# Mutations in a minibinder against a DUF6916 domain-containing protein

The target is a DUF6916 domain-containing protein from *Nitrospirillum amazonense*.

Target sequence: MLGELKAEHFLPLIDQDFTVTYPDYQETLKLYEIEHGKKSVAPGRFRDPFSLFFNGSDPERVLNQQIHPVTHPTLGTLEIFLVPLGRNENGTFYYQAVFS

Starting binder: MLTLVQRLLLFAYRQEGLTIEEVARLLGADEADVARVAEEYAEDDSIEEVALRFNRVVEAGEVTDPEERAELTELIAGYINSAR

Computed backbone of the complex, before any changes:
């Protein structure tokens, strides 16, 4: 369940590939950084916030800011909302996934 | 007057069961303003549905301040990923 995942579940997956697959398109995302967000003290919140940062492989097409099916052999397919942040120097795009 | 960020947080805190007074205290906002905004929308919406509506506002370019857009986008993404 996506809402139960913590940063430590992704730590061993740094530098590994995740795949976003649609019938007519596929992108490979490499997890390159995990960043912890500011702590929340709001009632009912128990997970510390964190972000995953991914490098894409396709310089020709950006993944939209929306929910994508993101697959990894260890985790299966997760429905993750990705935010495109910009282009890398090599022309590929990079993305953030925020978990709160 | 509540900002878009504060409105999204209001939805989230109400979904978690906080009272209007508790929400106003957490936001540093006037209790009457929080109460008025809470009355303006149905409590049946999930935070995911609300966050997706806010995302459409961001995608339409209606949030032009880069810092405000970034803060709102981070909240939107966090709530969508937490609800799934």

All structures and binding outcomes here are computed predictions rather than measurements.

## Aspartate in place of Glu59, arginine in place of Gly78, tyrosine in place of Arg84

The starting binder is the initial running best. Its Glu59 rests against target Gln65, and its Gly78 grazes target Val98 and Ser100. Its terminal Arg84 contacts target Leu2, Ile67 and Glu79, hydrogen-bonding to the last one's backbone. With these mutations on the binder, predicted binding falls sharply.

Arg78 reaches target Ser40, Phe46, Val98 and Ser100, but Asp59 and Tyr84 keep no stable contact. Those losses may outweigh the gain.

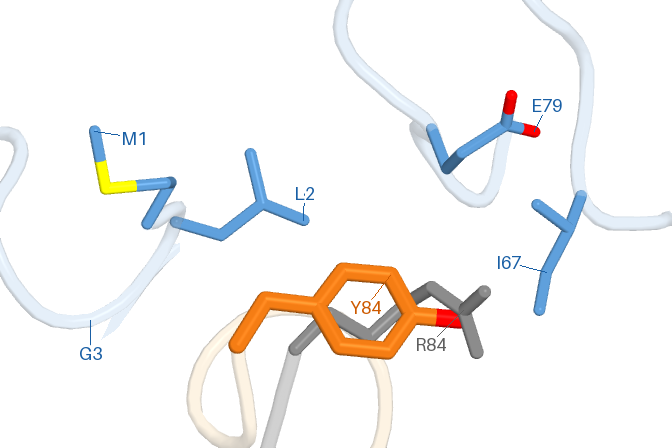
Tyrosine (orange) in place of binder Arg84 (gray), with target residues including Leu2, Ile67 and Glu79 (blue). Dashes in these pictures mark polar contacts in a single prediction; a bond that most other predictions lack is treated as absent in the text.

## Leucine in place of Asn81

Binder Asn81, in helix 5, touches target Leu2, Phe81 and Phe99 and hydrogen-bonds to the backbone of target Phe81 and Val98. Consider leucine here, which is predicted to worsen binding greatly.

The candidate has no reliable docked position. Leucine resembles asparagine in size but lacks its amide, so it probably leaves the target's backbone groups without partners.

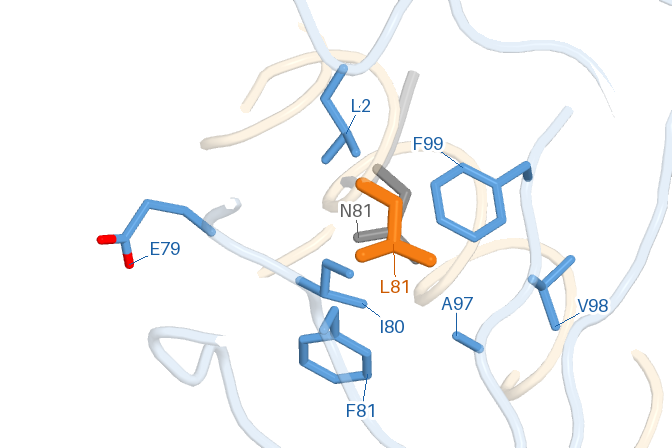
Leucine in place of Asn81, laid onto the earlier pose near target Phe81, Val98 and Phe99.

## Isoleucine in place of Leu18, aspartate in place of Glu74, asparagine in place of Ile80

Binder Leu18 is a loop residue without lasting target contact. In helix 5, Glu74 lies against target Val98, and Ile80 against target Ile67 and Phe81. Owing to these mutations, the modelled complex weakens.

Asp74 only brushes the target, and Asn80 keeps Phe81 but loses Ile67. A polar amide on this hydrophobic patch is a plausible cause, though not an isolated one.

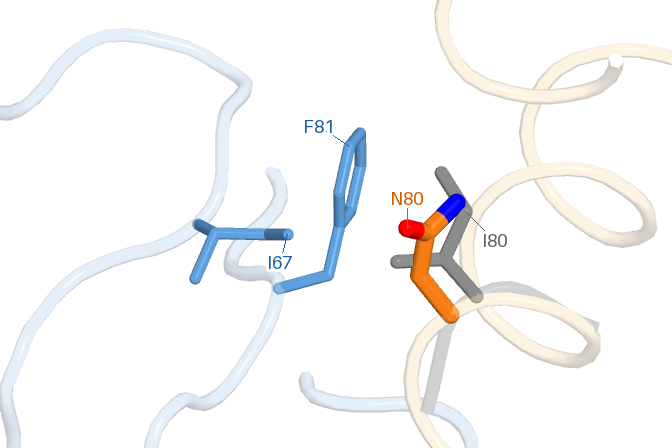
Asparagine in place of Ile80, beside target Ile67 and Phe81.

## Glutamine in place of Asn55, phenylalanine in place of Asn81, histidine in place of Ser82

Binder Asn55, in helix 4, hydrogen-bonds to target Gln65 and touches target Phe81, while binder Asn81 and Ser82 bond to the target's backbone. Against the target, these mutations make for a much worse predicted binder.

No dependable pose emerges. All three side chains grow, and position 81 again loses its amide, which may be enough to explain the result.

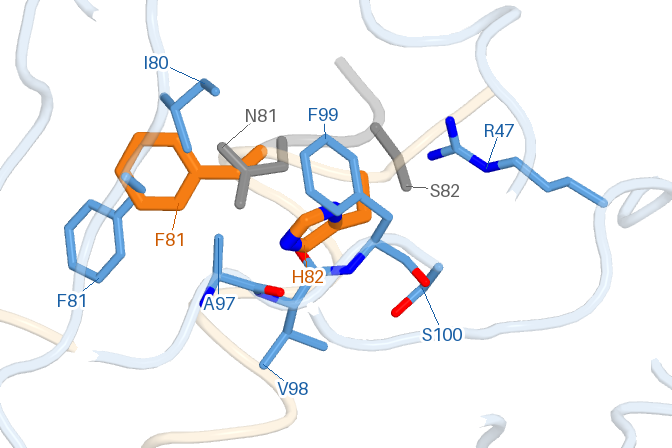
Histidine in place of Ser82 and phenylalanine in place of Asn81, laid onto the earlier pose near target Phe81, Phe99 and Ser100.

## Leucine in place of Phe54

Binder Phe54, in helix 4, has no persistent target contact. With leucine there, the binder is predicted to outbind the running best, and the mutation is carried forward.

Leu54 also stays off the target, but binder Leu9 in helix 1 now meets target Ala42. The smaller side chain may let the helices settle differently.

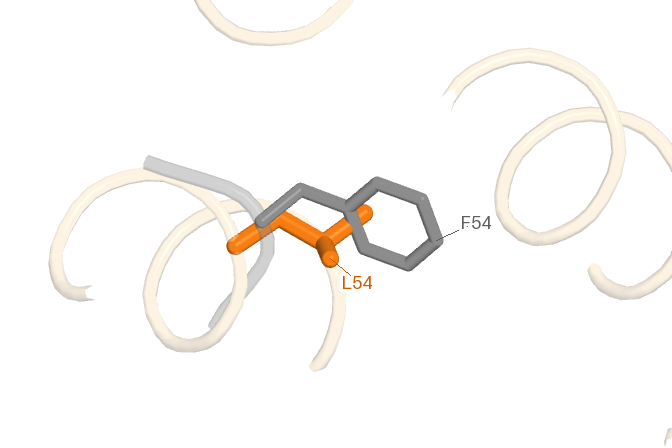
Leucine in place of Phe54, with no target residue close enough to draw.

## Lysine in place of Leu18, glutamine in place of Glu59, glutamine in place of Asn81

Binder Leu18 lies outside the interface, Glu59 touches target Gln65, and Asn81 bonds to the backbone of two target strands. With these mutations on the binder, predicted binding rises, and the candidate becomes the running best.

Lys18 remains uninvolved, and Gln59 keeps its partner. Gln81 bonds to the backbone of target Glu79 and Phe81 and touches target Phe99, although binder Ile76 and Ser82 lose contacts. Retaining an amide probably suits position 81, but no single mutation can take the credit.

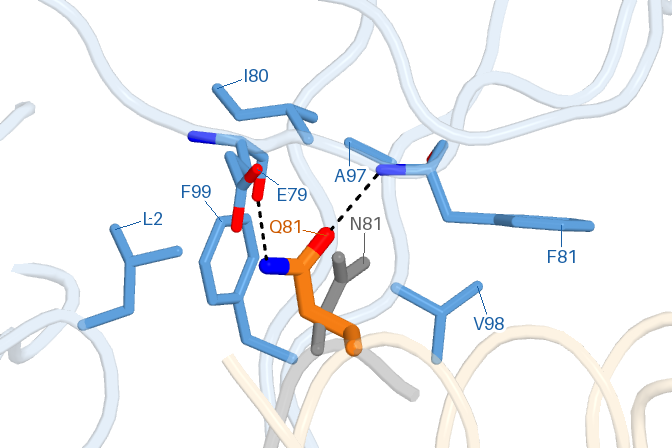
Glutamine in place of Asn81, near target Glu79, Phe81 and Phe99.

## Histidine in place of Tyr13, threonine in place of Asn55, valine in place of Ile80

Binder Tyr13, in helix 1, lies against target Pro43. Asn55 bonds to both the side chain and backbone of target Gln65, and Ile80 covers target Ile67 and Phe81. Consider this combination, which is expected to worsen binding markedly.

His13 and Val80 keep their partners, while Thr55 loses the backbone bond and its contact with target Phe81. Three smaller side chains may fill the interface less well.

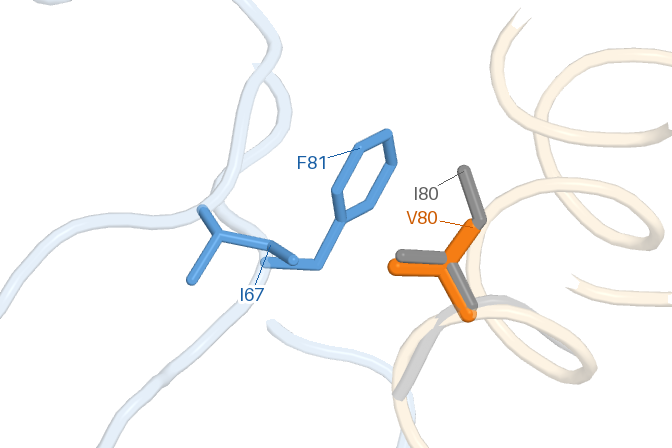
Valine in place of Ile80, beside target Ile67 and Phe81.

## Isoleucine in place of Leu9, aspartate in place of Glu16, leucine in place of Ile80

Binder Leu9 touches target Ala42, and Glu16 touches target Pro43 and bonds to the backbone of target Gly44. Ile80 spans target Ile67 and Phe81. Owing to these mutations, the predicted complex weakens greatly.

Ile9 and the shorter Asp16 only skim the target loop, and Leu80 loses Ile67. Two separate patches loosen, and either could be responsible.

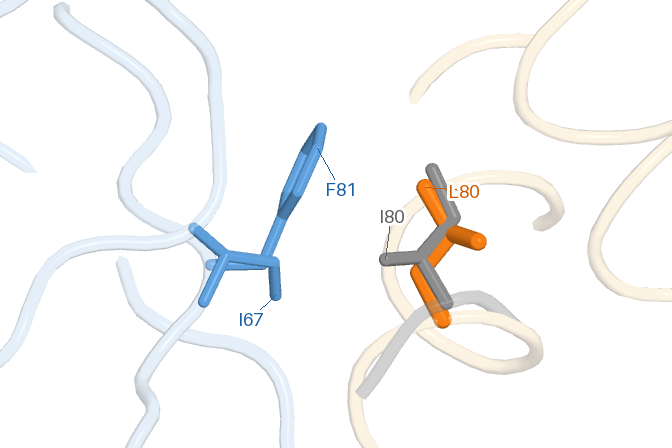
Leucine in place of Ile80, beside target Ile67 and Phe81.

## Isoleucine in place of Ala12, threonine in place of Ile76, leucine in place of Ala77

Binder Ala12 sits against target Pro43, Ile76 grazes target Phe81, and Ala77 fits against target Phe81 and Val98. These mutations make for a far worse binder in the prediction.

The candidate cannot be placed with confidence. Both alanines lie directly against the target, so larger side chains probably force the surfaces apart.

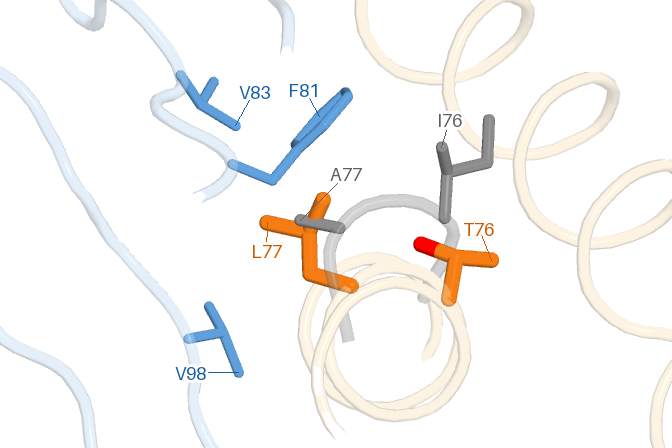
Leucine in place of Ala77 and threonine in place of Ile76, near target Phe81, Val83 and Val98.

## Glutamine in place of Asn55, methionine in place of Leu75, methionine in place of Arg84

Binder Asn55 bonds twice to target Gln65, and Leu75 brushes target Ala42. Arg84 touches target Leu2 and Ile67 and forms a salt bridge with target Glu79. With these mutations in place, the binder is predicted to underperform the running best.

Gln55 loses the backbone bond, and Met75 has no stable contact. Met84 still touches Ile67 and Glu79 but carries no charge. The lost polar interactions are the likely cost.

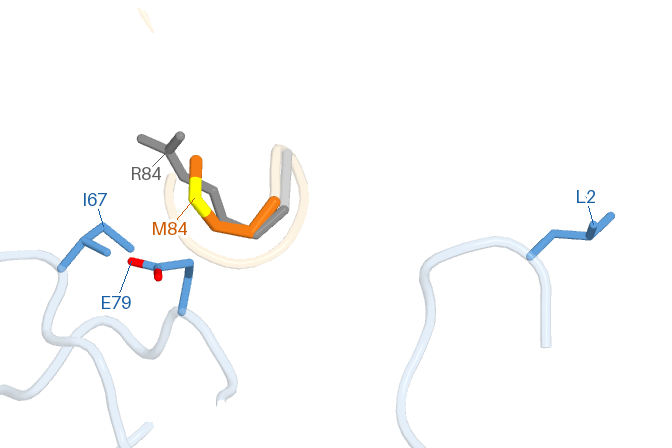
Methionine in place of Arg84, near target Leu2, Ile67 and Glu79.

## Asparagine in place of Leu75

Binder Leu75, in helix 5, makes only glancing contact with target Ala42. With asparagine on the binder here, predicted binding is about level with the running best, which is retained.

Asn75 hydrogen-bonds to target Arg45, while binder Arg84 loses target Leu2. The new bond may add little because water competes for such peripheral groups.

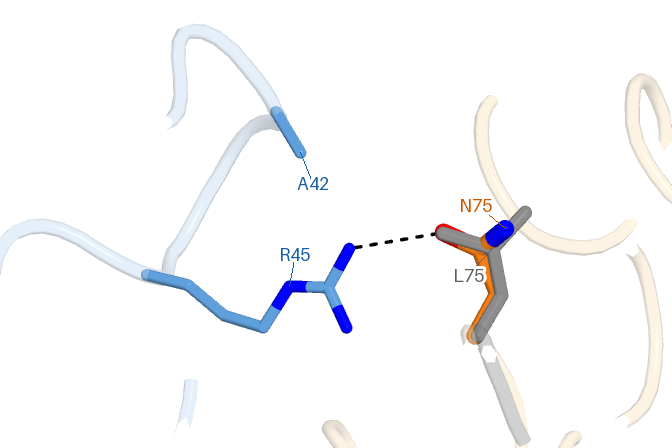
Asparagine in place of Leu75, near target Ala42 and Arg45.

## Arginine in place of Leu75

The running best still has Leu75 brushing target Ala42. Consider arginine here, which is predicted to worsen binding substantially.

Arg75 also only grazes Ala42, and binder Glu74 loses target Val98. These small changes do not explain so large a drop, though repulsion from target Arg45 is possible.

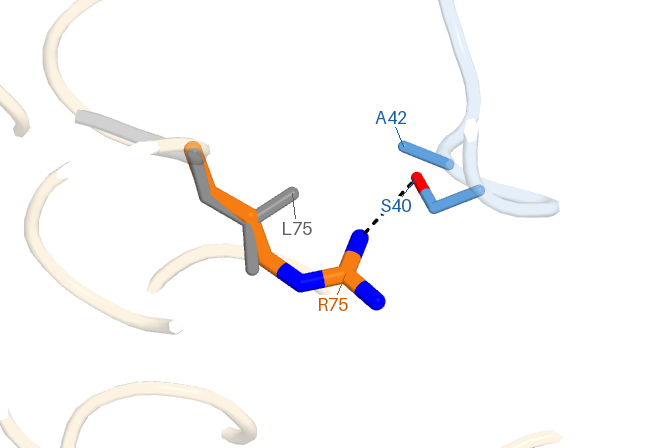
Arginine in place of Leu75, near target Ser40 and Ala42.

## Aspartate in place of Glu74

Binder Glu74 rests against target Val98. With the shorter aspartate, the modelled complex holds about as before, and the running best stands.

Asp74 scarcely reaches Val98, and binder Arg84 loses target Leu2. Both contacts seem dispensable, which points to the other mutations in the earlier Asp74 candidate.

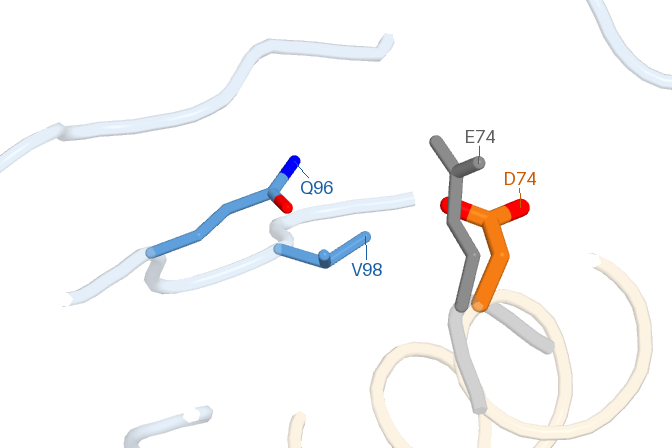
Aspartate in place of Glu74, near target Gln96 and Val98.

## Leucine in place of Ile80

Binder Ile80 bridges target Ile67 and Phe81. Against the target, leucine here makes for a much worse predicted binder.

Leu80 keeps only Phe81. Helix 5 gains backbone bonds to target Ser100, but binder Thr73 loses target Val83, and Gln81 loses target Phe99 and its bond to target Glu79. Since the two side chains are isomers, shape seems to matter: moving the branch probably shifts the helix.

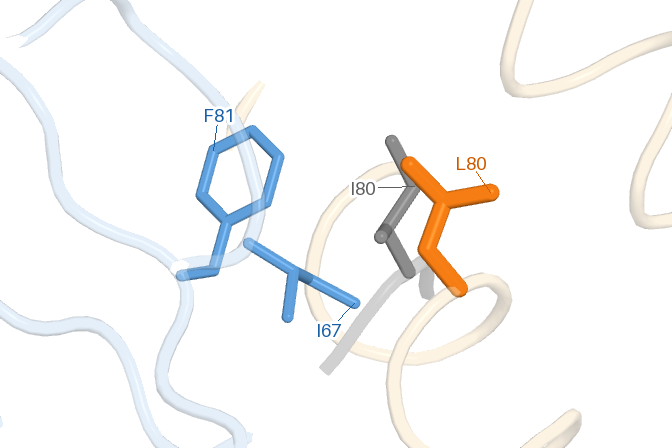
Leucine in place of Ile80, with target Ile67 and Phe81.

## Asparagine in place of Gln59, proline in place of Ile76, arginine in place of Ile80

Binder Gln59 touches target Gln65, Ile76 skims target Phe81, and Ile80 covers target Ile67 and Phe81. With these mutations in place, the binder is expected to fall far short of the running best.

No trustworthy pose results. Proline may disrupt helix 5, and arginine would put a charge on a hydrophobic patch.

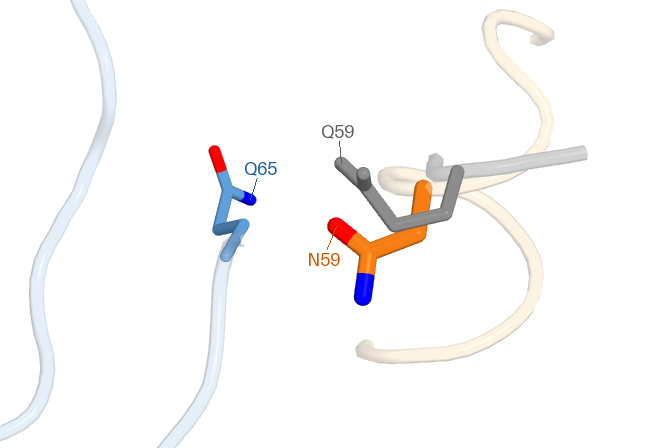
Asparagine in place of Gln59, laid onto the earlier pose beside target Gln65.

## Leucine in place of Glu16

Binder Glu16, in helix 1, touches target Pro43 and bonds to the backbone of target Gly44. With leucine on the binder here, predicted binding drops steeply.

Leu16 merely brushes target Val41, and binder Glu74 loses target Val98. Holding this loop seems to require both polarity and reach, as the shorter aspartate also misses Gly44.

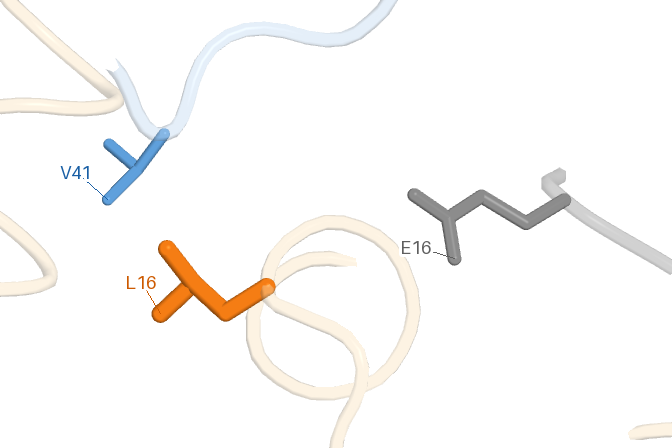
Leucine in place of Glu16 near target Val41, with the earlier binder laid onto the new pose.

## Tyrosine in place of Asp44, serine in place of Thr64, histidine in place of Glu74

Binder Asp44 and Thr64 are loop residues without stable target contact, while Glu74 lies against target Val98. Consider these mutations, which are predicted to improve binding and are carried forward.

Tyr44 and Ser64 stay off the target. His74 keeps Val98, binder Gln81 now touches it too, and binder Arg84 loses target Leu2. A ring may suit valine better than an acid does, but indirect effects of the loop mutations cannot be excluded.

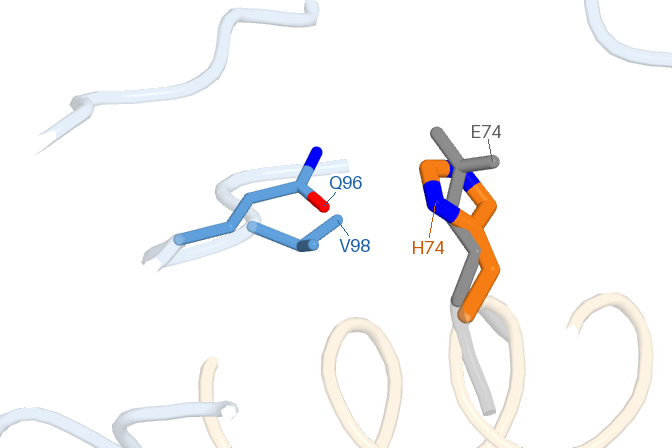
Histidine in place of Glu74, near target Gln96 and Val98.

## Aspartate in place of Glu16, glycine in place of Asn55, valine in place of Thr73

Binder Glu16 bonds to target Gly44, Asn55 bonds to target Gln65, and Thr73 touches target Val83. Owing to these mutations, the computed complex weakens severely.

The candidate has no confident placement. Aspartate shortens one hydrogen-bonding side chain and glycine removes another, which probably matters more than the similarly sized valine.

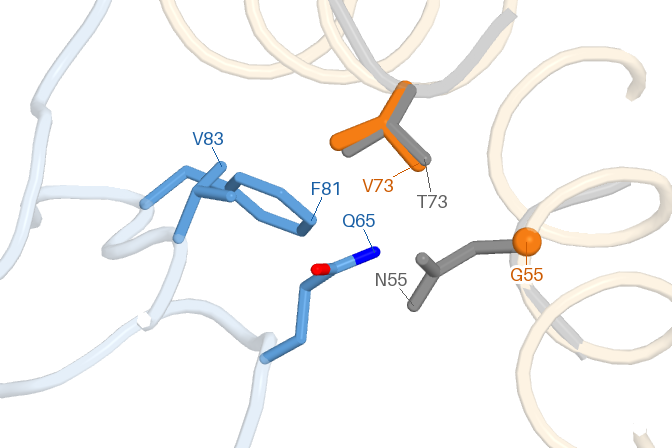
Valine in place of Thr73 and glycine in place of Asn55, laid onto the earlier pose near target Gln65, Phe81 and Val83.

## What the predictions favor

The best design carries Lys18, Tyr44, Leu54, Gln59, Ser64, His74 and Gln81. It is predicted to bind far better than the starting binder, with a confidently modelled interface.

Final binder: MLTLVQRLLLFAYRQEGKTIEEVARLLGADEADVARVAEEYAEYDSIEEVALRLNRVVQAGEVSDPEERAELTHLIAGYIQSAR

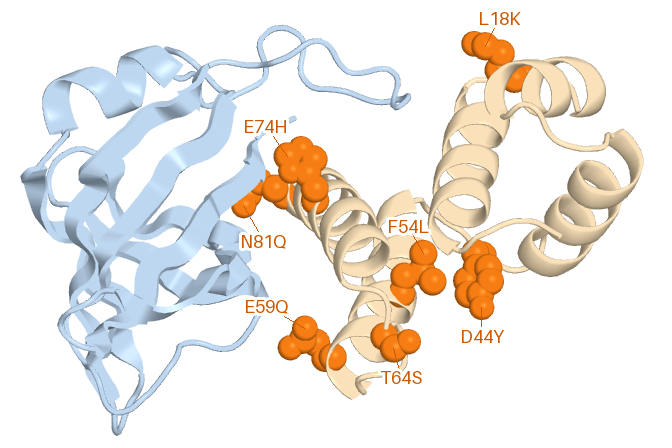
The final complex, with the target pale blue, the binder pale orange and the mutated side chains as orange spheres.

In the predictions, binder helix 5 covers the target's strands. It favors isoleucine at 80 against target Ile67 and Phe81, and an amide at 81 to bond with the target's backbone. Small Ala77 fits against target Phe81 and Val98, flanked by Thr73 on target Val83 and His74 on target Val98. Just beyond the helix, a positive charge at 84 pairs with target Glu79.

In helix 4, binder Asn55 has a length suited to bonding twice with target Gln65, and Gln59 rests alongside. Binder Leu9, Ala12, Tyr13, Glu16 and Tyr79 hold the target loop from Val41 to Gly44, where the predictions favor a long hydrogen-bond acceptor at 16. Away from the interface, they favor leucine over phenylalanine at binder position 54.

The clearest mutations to avoid, each costly alone in the predictions, are leucine at binder positions 16, 80 or 81 and arginine at 75. Evidence from combined mutations also argues against enlarging Ala12 or Ala77, replacing Asn55 or Arg84, and putting proline in helix 5.